# Reshaping a nanobody against a Mycolicibacterium helix-turn-helix protein

Picture a glutamate standing out from a helix, its carboxylate held by a nanobody's CDR3 loop. That was the most distinctive residue of the site on our target, a helix-turn-helix protein from Mycolicibacterium. Every structure and binding verdict here came from computation, not experiment.

The target: MVRVPLSPEQIRAGQRLGALIRTARAGRAPDEIARAAGISPETLRKIEVGRMPSPSFGTVVGLCEALGLPLQQAVEVWRGDGDEQIAI

The starting nanobody, our binder: QVQLQESGGGLVQAGGSLRLSCAASEHTSSFLAHGWFRQAPGKEREFVAAILWIFDRTYYADSVKGRFTISRDNAKRTQYLQMSSLKPEDTAVYYCAARRSALRRVTAETVDYWGQGTQVTVSS

In silico complex, binder last:
Amino acid sequence: MVRVPLSPEQIRAGQRLGALIRTARAGRAPDEIARAAGISPETLRKIEVGRMPSPSFGTVVGLCEALGLPLQQAVEVWRGDGDEQIAI
Amino acid sequence: QVQLQESGGGLVQAGGSLRLSCAASEHTSSFLAHGWFRQAPGKEREFVAAILWIFDRTYYADSVKGRFTISRDNAKRTQYLQMSSLKPEDTAVYYCAARRSALRRVTAETVDYWGQGTQVTVSS
Repeated sequence: MVRVPLSPEQIRAGQRLGALIRTARAGRAPDEIARAAGISPETLRKIEVGRMPSPSFGTVVGLCEALGLPLQQAVEVWRGDGDEQIAI
Repeated sequence: QVQLQESGGGLVQAGGSLRLSCAASEHTSSFLAHGWFRQAPGKEREFVAAILWIFDRTYYADSVKGRFTISRDNAKRTQYLQMSSLKPEDTAVYYCAARRSALRRVTAETVDYWGQGTQVTVSS
């Protein structure tokens, strides 16, 4: 089966997701967060820098739980739903 | 516990500039929206500017467009309001604001966390 390449928007969505995860991790140890999420530290690094822009849903849920990050924030960041924020 | 602390307020002459800063004590969570509101005596708190940093989006009240610039340093958990070409009508207490969600319109009613406020006074 031939998989369609990720679109520029999907790559950007993954980069936003990675930035959210990196910011939520802040100064906490990557090894500890990765273990709690059930992934390798290398996988976490790739996700955080946007080199793995479409991680599995289970991985995203596990990272959100490990970080104390509401899953809804990951959804908002991925979809880009905040783009149409009306200026007051 | 999230606490927001403003700094950089003061007295300045019309035409002058000020830079407000807002630092967060955020330790485990991210906020997707940050902003500034202001309140002059006897008036309602009004929107000034907002930034959705992860989307590279900024919004300004019409009264400050072209004069004010909002920005954020996420590593320092600090947001800034650069105010230029200040006018006496910009005199107000300026409040830093933060919100976890980016989905809703940025209004005083949808802000999750407020700072304590910093006074900006613009004399003629």

With each chain numbered sequentially, rather than by an antibody scheme, that glutamate was target E76, hydrogen-bonded to binder S101 and the backbone of A102. Nearby, CDR2 lay against target R16, A19, L20 and V77. Each round made substitutions in the parent, the best binder so far, and was compared with it.

## Round 1: T28G/S30V/R104G

In CDR1, T28 had no steady contact, and the S30 backbone hydrogen-bonded to target Q73. In CDR3, R104 grazed target Q85.

The variant gained greatly in predicted affinity and became the parent. V30 kept the backbone bond and added target L20, T23, A24 and L69, while the glycines touched little. Covering that largely nonpolar patch plausibly helped, though valine's share was not isolated.

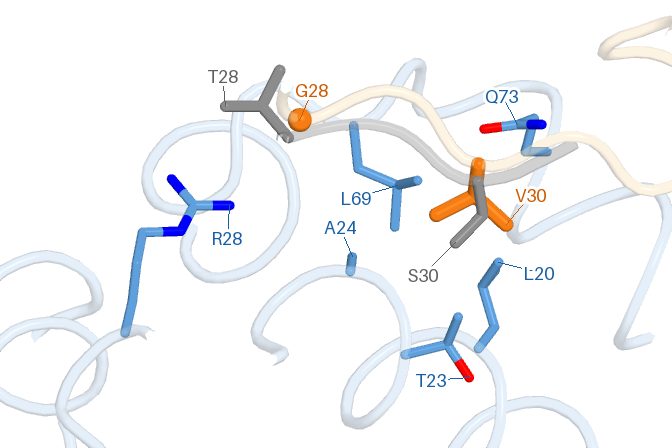
S30V and T28G near target L20, T23, A24, L69 and Q73, with old side chains gray, new ones orange and target residues blue. Here and below, any dashes link polar atoms that lie close in one sampled model; the text goes by what most predictions agree on, which may be fewer bonds.

## Round 2: F55D/R57K

In CDR2, F55 rested against target R16, V77, G80 and D81, and R57 formed a salt bridge with D81.

With these substitutions, predicted engagement was impaired, and the parent stayed. Neither new residue held a steady contact, and the pose shifted. Aspartate was probably a poor replacement for a ring covering valine and glycine, but the lysine confounded that reading.

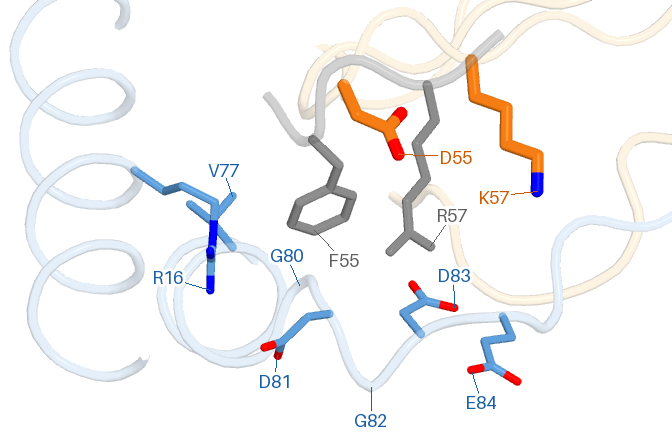
F55D and R57K near target R16, V77, G80 and D81.

## Round 3: V30Y/F55Y

Binder V30 covered the patch from target L20 to L69, while F55 reached target V77.

Placed in the parent, the two tyrosines shifted predicted binding unfavorably. Y30 retained only L69 and the Q73 backbone bond. Y55 kept R16 and G80 but left V77 for G82 and D83. Either loss of nonpolar contact could have been responsible.

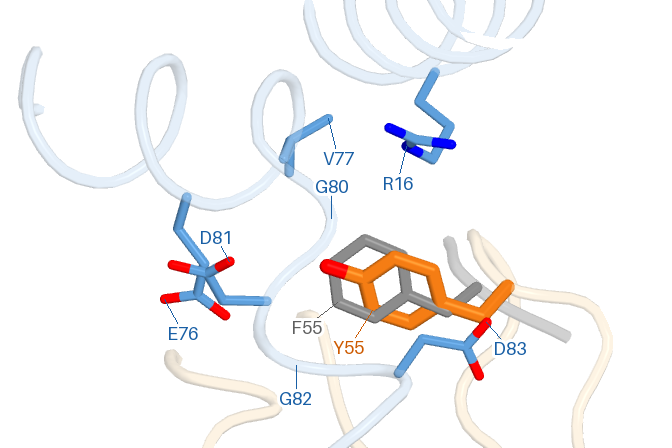
F55Y near target R16, V77, G80, G82 and D83.

## Round 4: I54K/R105S

I54, in CDR2, nestled among target R16, A19, L20 and V77. R105, in CDR3, lay against target A87.

This variant lost a great deal of predicted affinity. K54 gained a salt bridge to target E84 and hydrogen bonds to the backbone of E76, R79 and G80, but abandoned A19 and L20. S105 made only glancing contact. The polar gains apparently could not repay the lost packing.

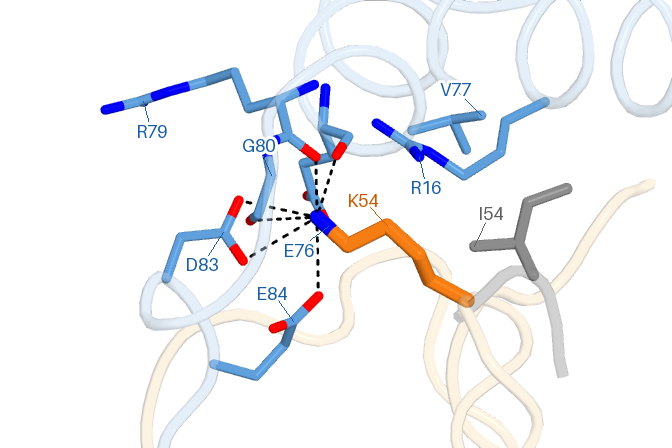
I54K near target R16, E76, V77, R79, G80 and E84.

## Round 5: I54L/R57G/S101G

Binder I54 occupied its largely nonpolar niche, R57 paired with target D81, and S101 hydrogen-bonded to target E76.

Predicted engagement was severely impaired. No reliable pose emerged, so there were no new contacts to read. Two glycines may have loosened the loops while removing polar bonds, but no single substitution could be blamed.

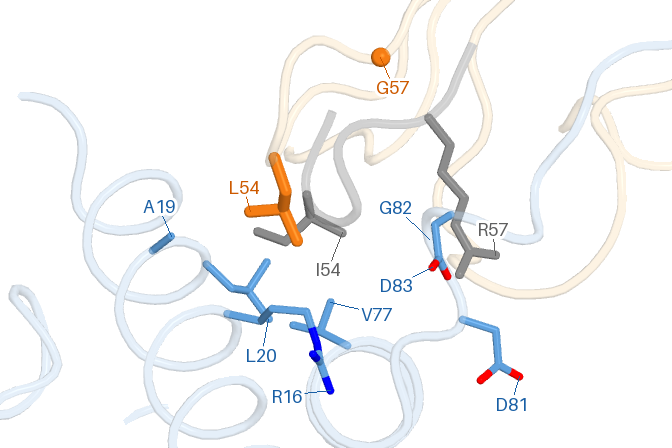
I54L and R57G near target R16, A19, L20, V77 and D81.

## Round 6: R57K/Y59W

Binder R57 had its salt bridge to target D81, and Y59, also in CDR2, leaned on target I86.

The pair left predicted binding about where it was, and the parent stayed. K57 touched target D83 without a salt bridge, and W59 met Q85. The D81 bridge therefore looked dispensable, unless tryptophan compensated.

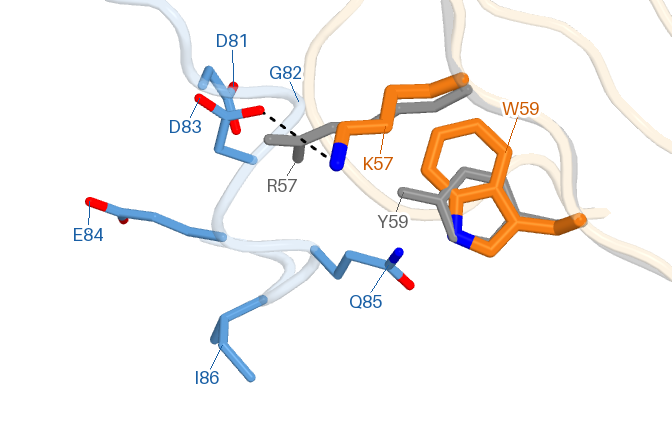
Y59W and R57K near target D81, D83, Q85 and I86.

## Round 7: F55D/Y59W/L103M

Binder F55 covered target R16, V77, G80 and D81, Y59 met I86, and L103 in CDR3 lay against E76.

The variant lost predicted affinity. W59 reached target D83 and E84, and M103 touched E76 and D81, but D55 held nothing steadily and the pose shifted again. Aspartate, shared with round 2, was the likeliest cause.

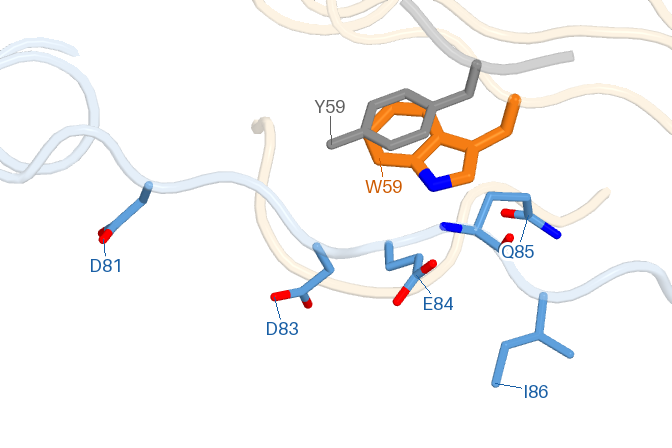
Y59W near target D83, E84 and I86.

## Round 8: S29L/L103K

S29, in CDR1, had no steady partner, while binder L103 sat against target E76.

With these two, predicted engagement was enhanced, and the variant became the parent. L29 made no steady contact either, K103 only brushed target E76 and D81, and binder R57 lost its salt bridge. Lysine may have suited the acidic surroundings, but the contacts did not explain the gain.

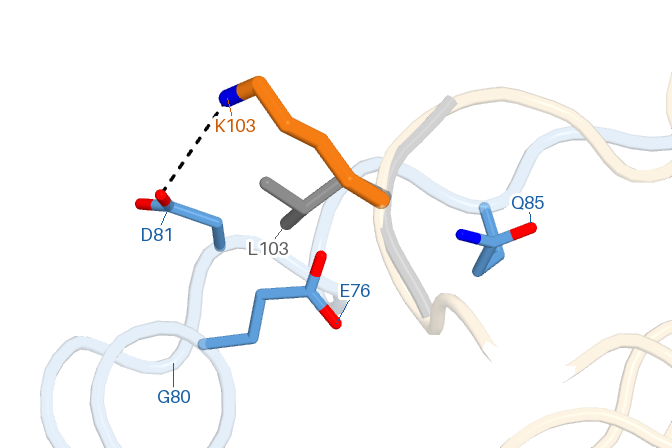
L103K near target E76 and D81.

## Round 9: F55D

In the new parent, binder F55 lay across target R16, V77 and G80.

On its own, F55D shifted predicted binding unfavorably. D55 found no steady partner, even with R16 nearby, and binder I54 lost R16 and A19. The ring apparently both covered the target and helped seat its neighbor.

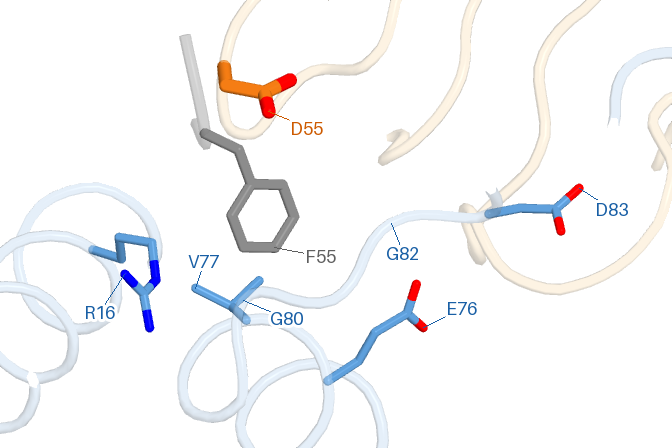
F55D near target R16, V77 and G80.

## Round 10: Y59Q/K103R

Binder Y59 rested on target I86, and K103 skimmed target E76 and D81.

The variant roughly kept its predicted affinity and was not carried forward. Q59 stayed against I86 and hydrogen-bonded to its backbone, while R103 came close to the like charge of target R79. The effects may have cancelled, or both been small.

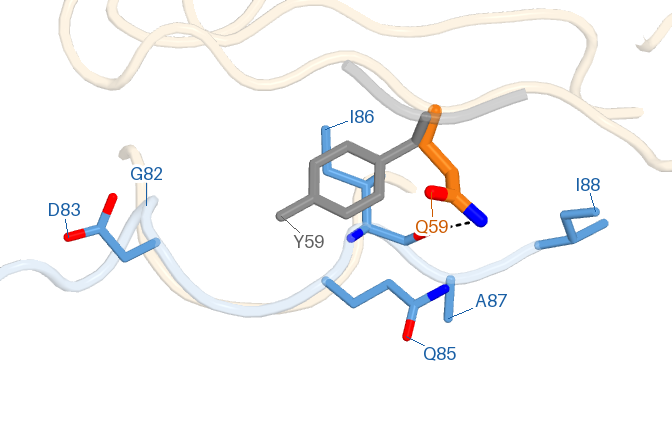
Y59Q near target Q85, I86 and A87.

## Round 11: G104N

Binder G104 made only fleeting contact with target Q85.

With asparagine there, predicted engagement was impaired. N104 grazed target I86, and binder Y59 gained I88, neither of which explained the loss. Glycine may have allowed a CDR3 conformation that larger residues resisted, which would also fit round 1.

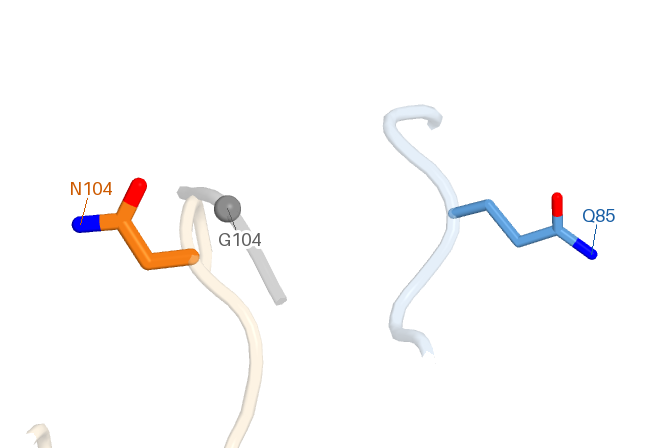
G104N near target Q85.

## Round 12: F55T

Again the starting point was binder F55, spanning target R16, V77 and G80.

Threonine shifted predicted binding very unfavorably. T55 touched only target D83, and binder I54 again lost R16 and A19. Aspartate, tyrosine and threonine had all given up V77, suggesting that phenylalanine's wholly nonpolar ring fitted it best.

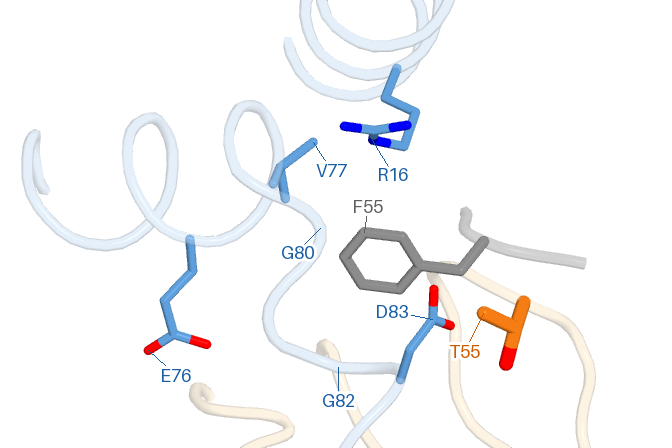
F55T near target R16, V77, G80 and D83.

## Round 13: L52N/I54W/R99Q

In CDR2, L52 skimmed target G82, and I54 contacted target R16, A19, L20 and V77. R99, in CDR3, had no steady contact.

The variant suffered a large loss of predicted affinity. N52 settled against G82, Q99 held nothing, and W54 kept R16 and A19 but lost L20 and V77. Tryptophan may have been too bulky, though either companion could have contributed.

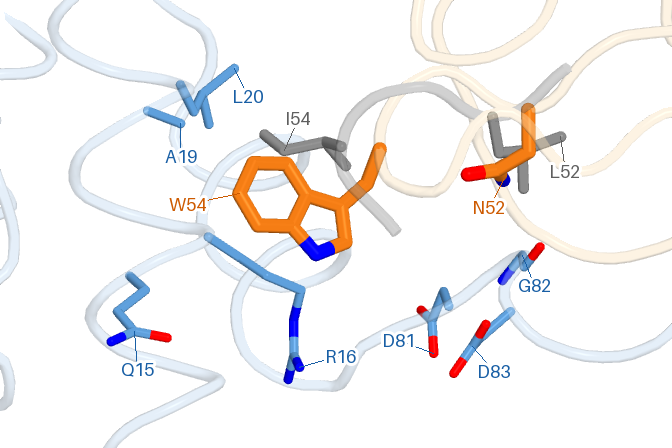
I54W and L52N near target R16, A19, L20 and G82.

## Round 14: Y59M

Binder Y59 lay against I86, in the target's C-terminal tail.

With methionine, predicted engagement was essentially preserved, and the parent stayed. M59 made the same contact, so an aromatic ring seemed unnecessary here.

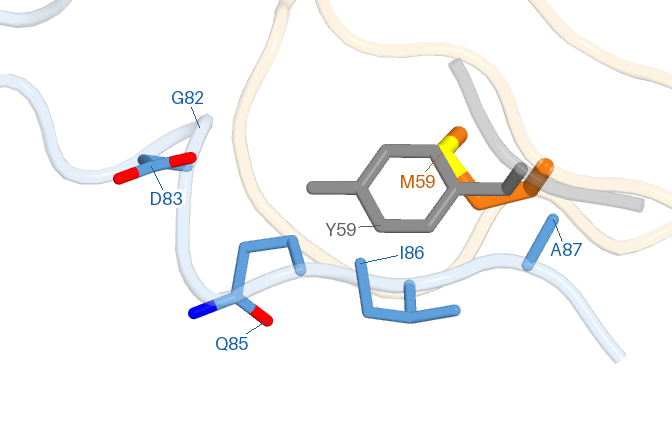
Y59M near target Q85, I86 and A87.

## Round 15: R99V

Binder R99, near the base of CDR3, had no steady contact with the target.

R99V alone shifted predicted binding sharply for the worse. V99 had no steady contact either, so the interface offered no explanation. Arginine may have supported the loop or complemented the acidic site from a distance. Its removal might also have mattered in round 13.

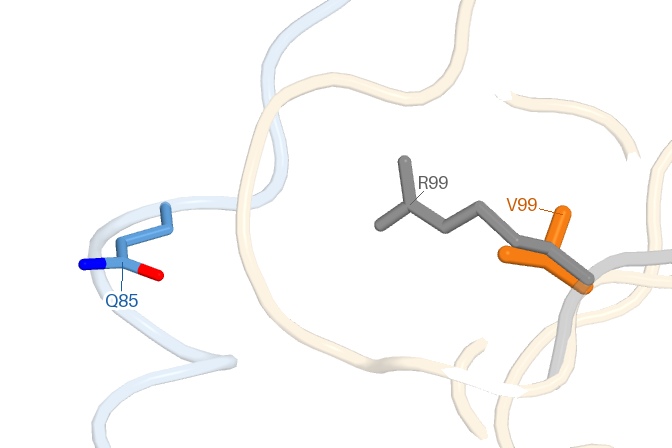
R99V with target Q85.

## Round 16: R100T/A102I/V106F

In CDR3, the backbones of R100 and A102 hydrogen-bonded to target Q73 and E76, respectively, and V106 grazed target I86.

The variant lost predicted affinity. Both backbone bonds survived, I102 added contact with E76 and G82, and F106 rested on I86, but binder F55 lost V77. Extra bulk may have disturbed the fit, or the missing positive charge may have mattered.

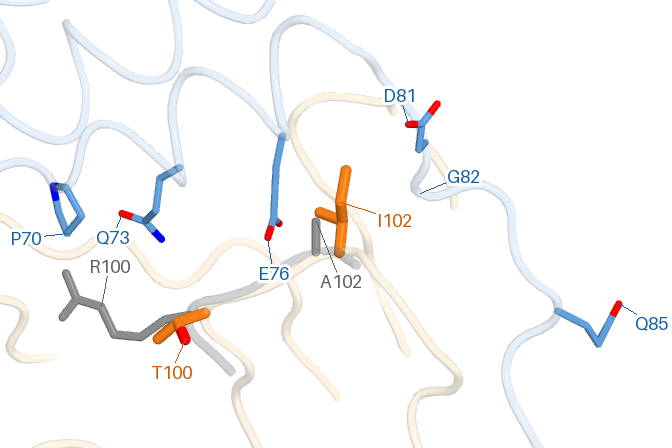
A102I and R100T near target Q73, E76 and G82.

## Round 17: W53Y

W53, in CDR2, leaned against target T23.

With tyrosine, predicted engagement was enhanced, and this variant became the parent. Y53 itself held no steady contact, and binder V30 lost target L20. However, framework N74 gained a hydrogen bond to T23, and binder Y59 gained one to the backbone of target G82. The smaller ring may have let the binder settle differently.

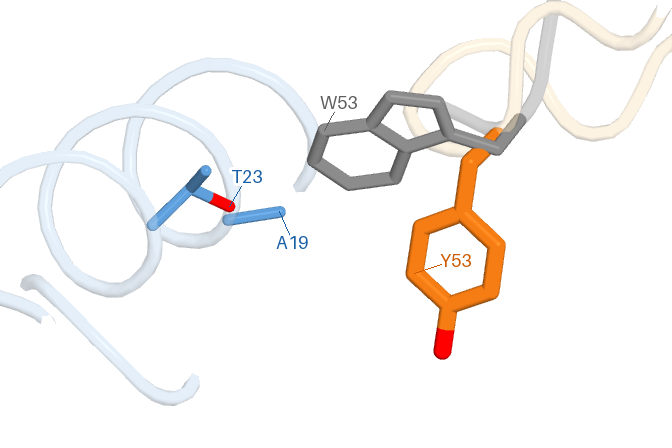
W53Y near target A19 and T23.

## The resulting design

The best design was that of round 17, carrying T28G/S29L/S30V/W53Y/L103K/R104G. Its predicted binding was far better than the starting nanobody's, and its interface was modelled with confidence.

Its sequence: QVQLQESGGGLVQAGGSLRLSCAASEHGLVFLAHGWFRQAPGKEREFVAAILYIFDRTYYADSVKGRFTISRDNAKRTQYLQMSSLKPEDTAVYYCAARRSAKGRVTAETVDYWGQGTQVTVSS

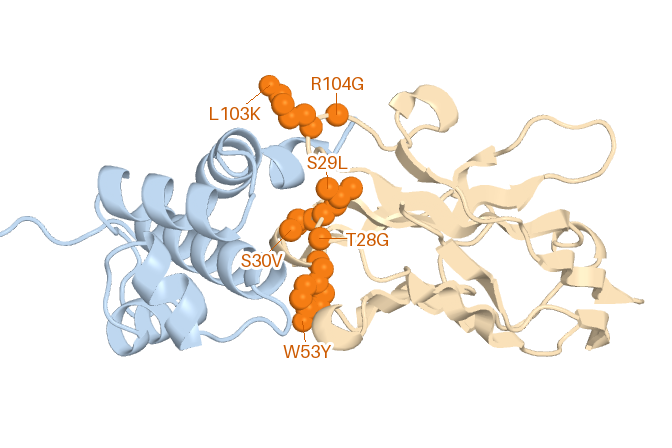
The whole final complex, with the target pale blue, the binder pale orange and side chains that differ from the start as orange spheres.

## What this target wanted

The predictions favored a nonpolar core: binder V30 against target T23, A24 and L69, I54 among R16, A19, L20 and V77, and F55 over R16, V77, G80 and G82. Phenylalanine had the most direct support. Compact, branched side chains looked best at 30 and 54, though those positions were only changed alongside others.

Around that core, the favored design hydrogen-bonded to target Q73 through the backbones of V30 and R100, and to E76 through S101 and the A102 backbone. Binder R57 paired with target D83, although a salt bridge there appeared optional. Position 59 tolerated methionine and, in combinations, glutamine or tryptophan.

The predictions also favored tyrosine over tryptophan at 53, glycine at 104, arginine at 99 and, less certainly, lysine at 103. They argued against polar replacements for F55, charge or bulk at 54, and assuming that a residue without target contacts was free to change.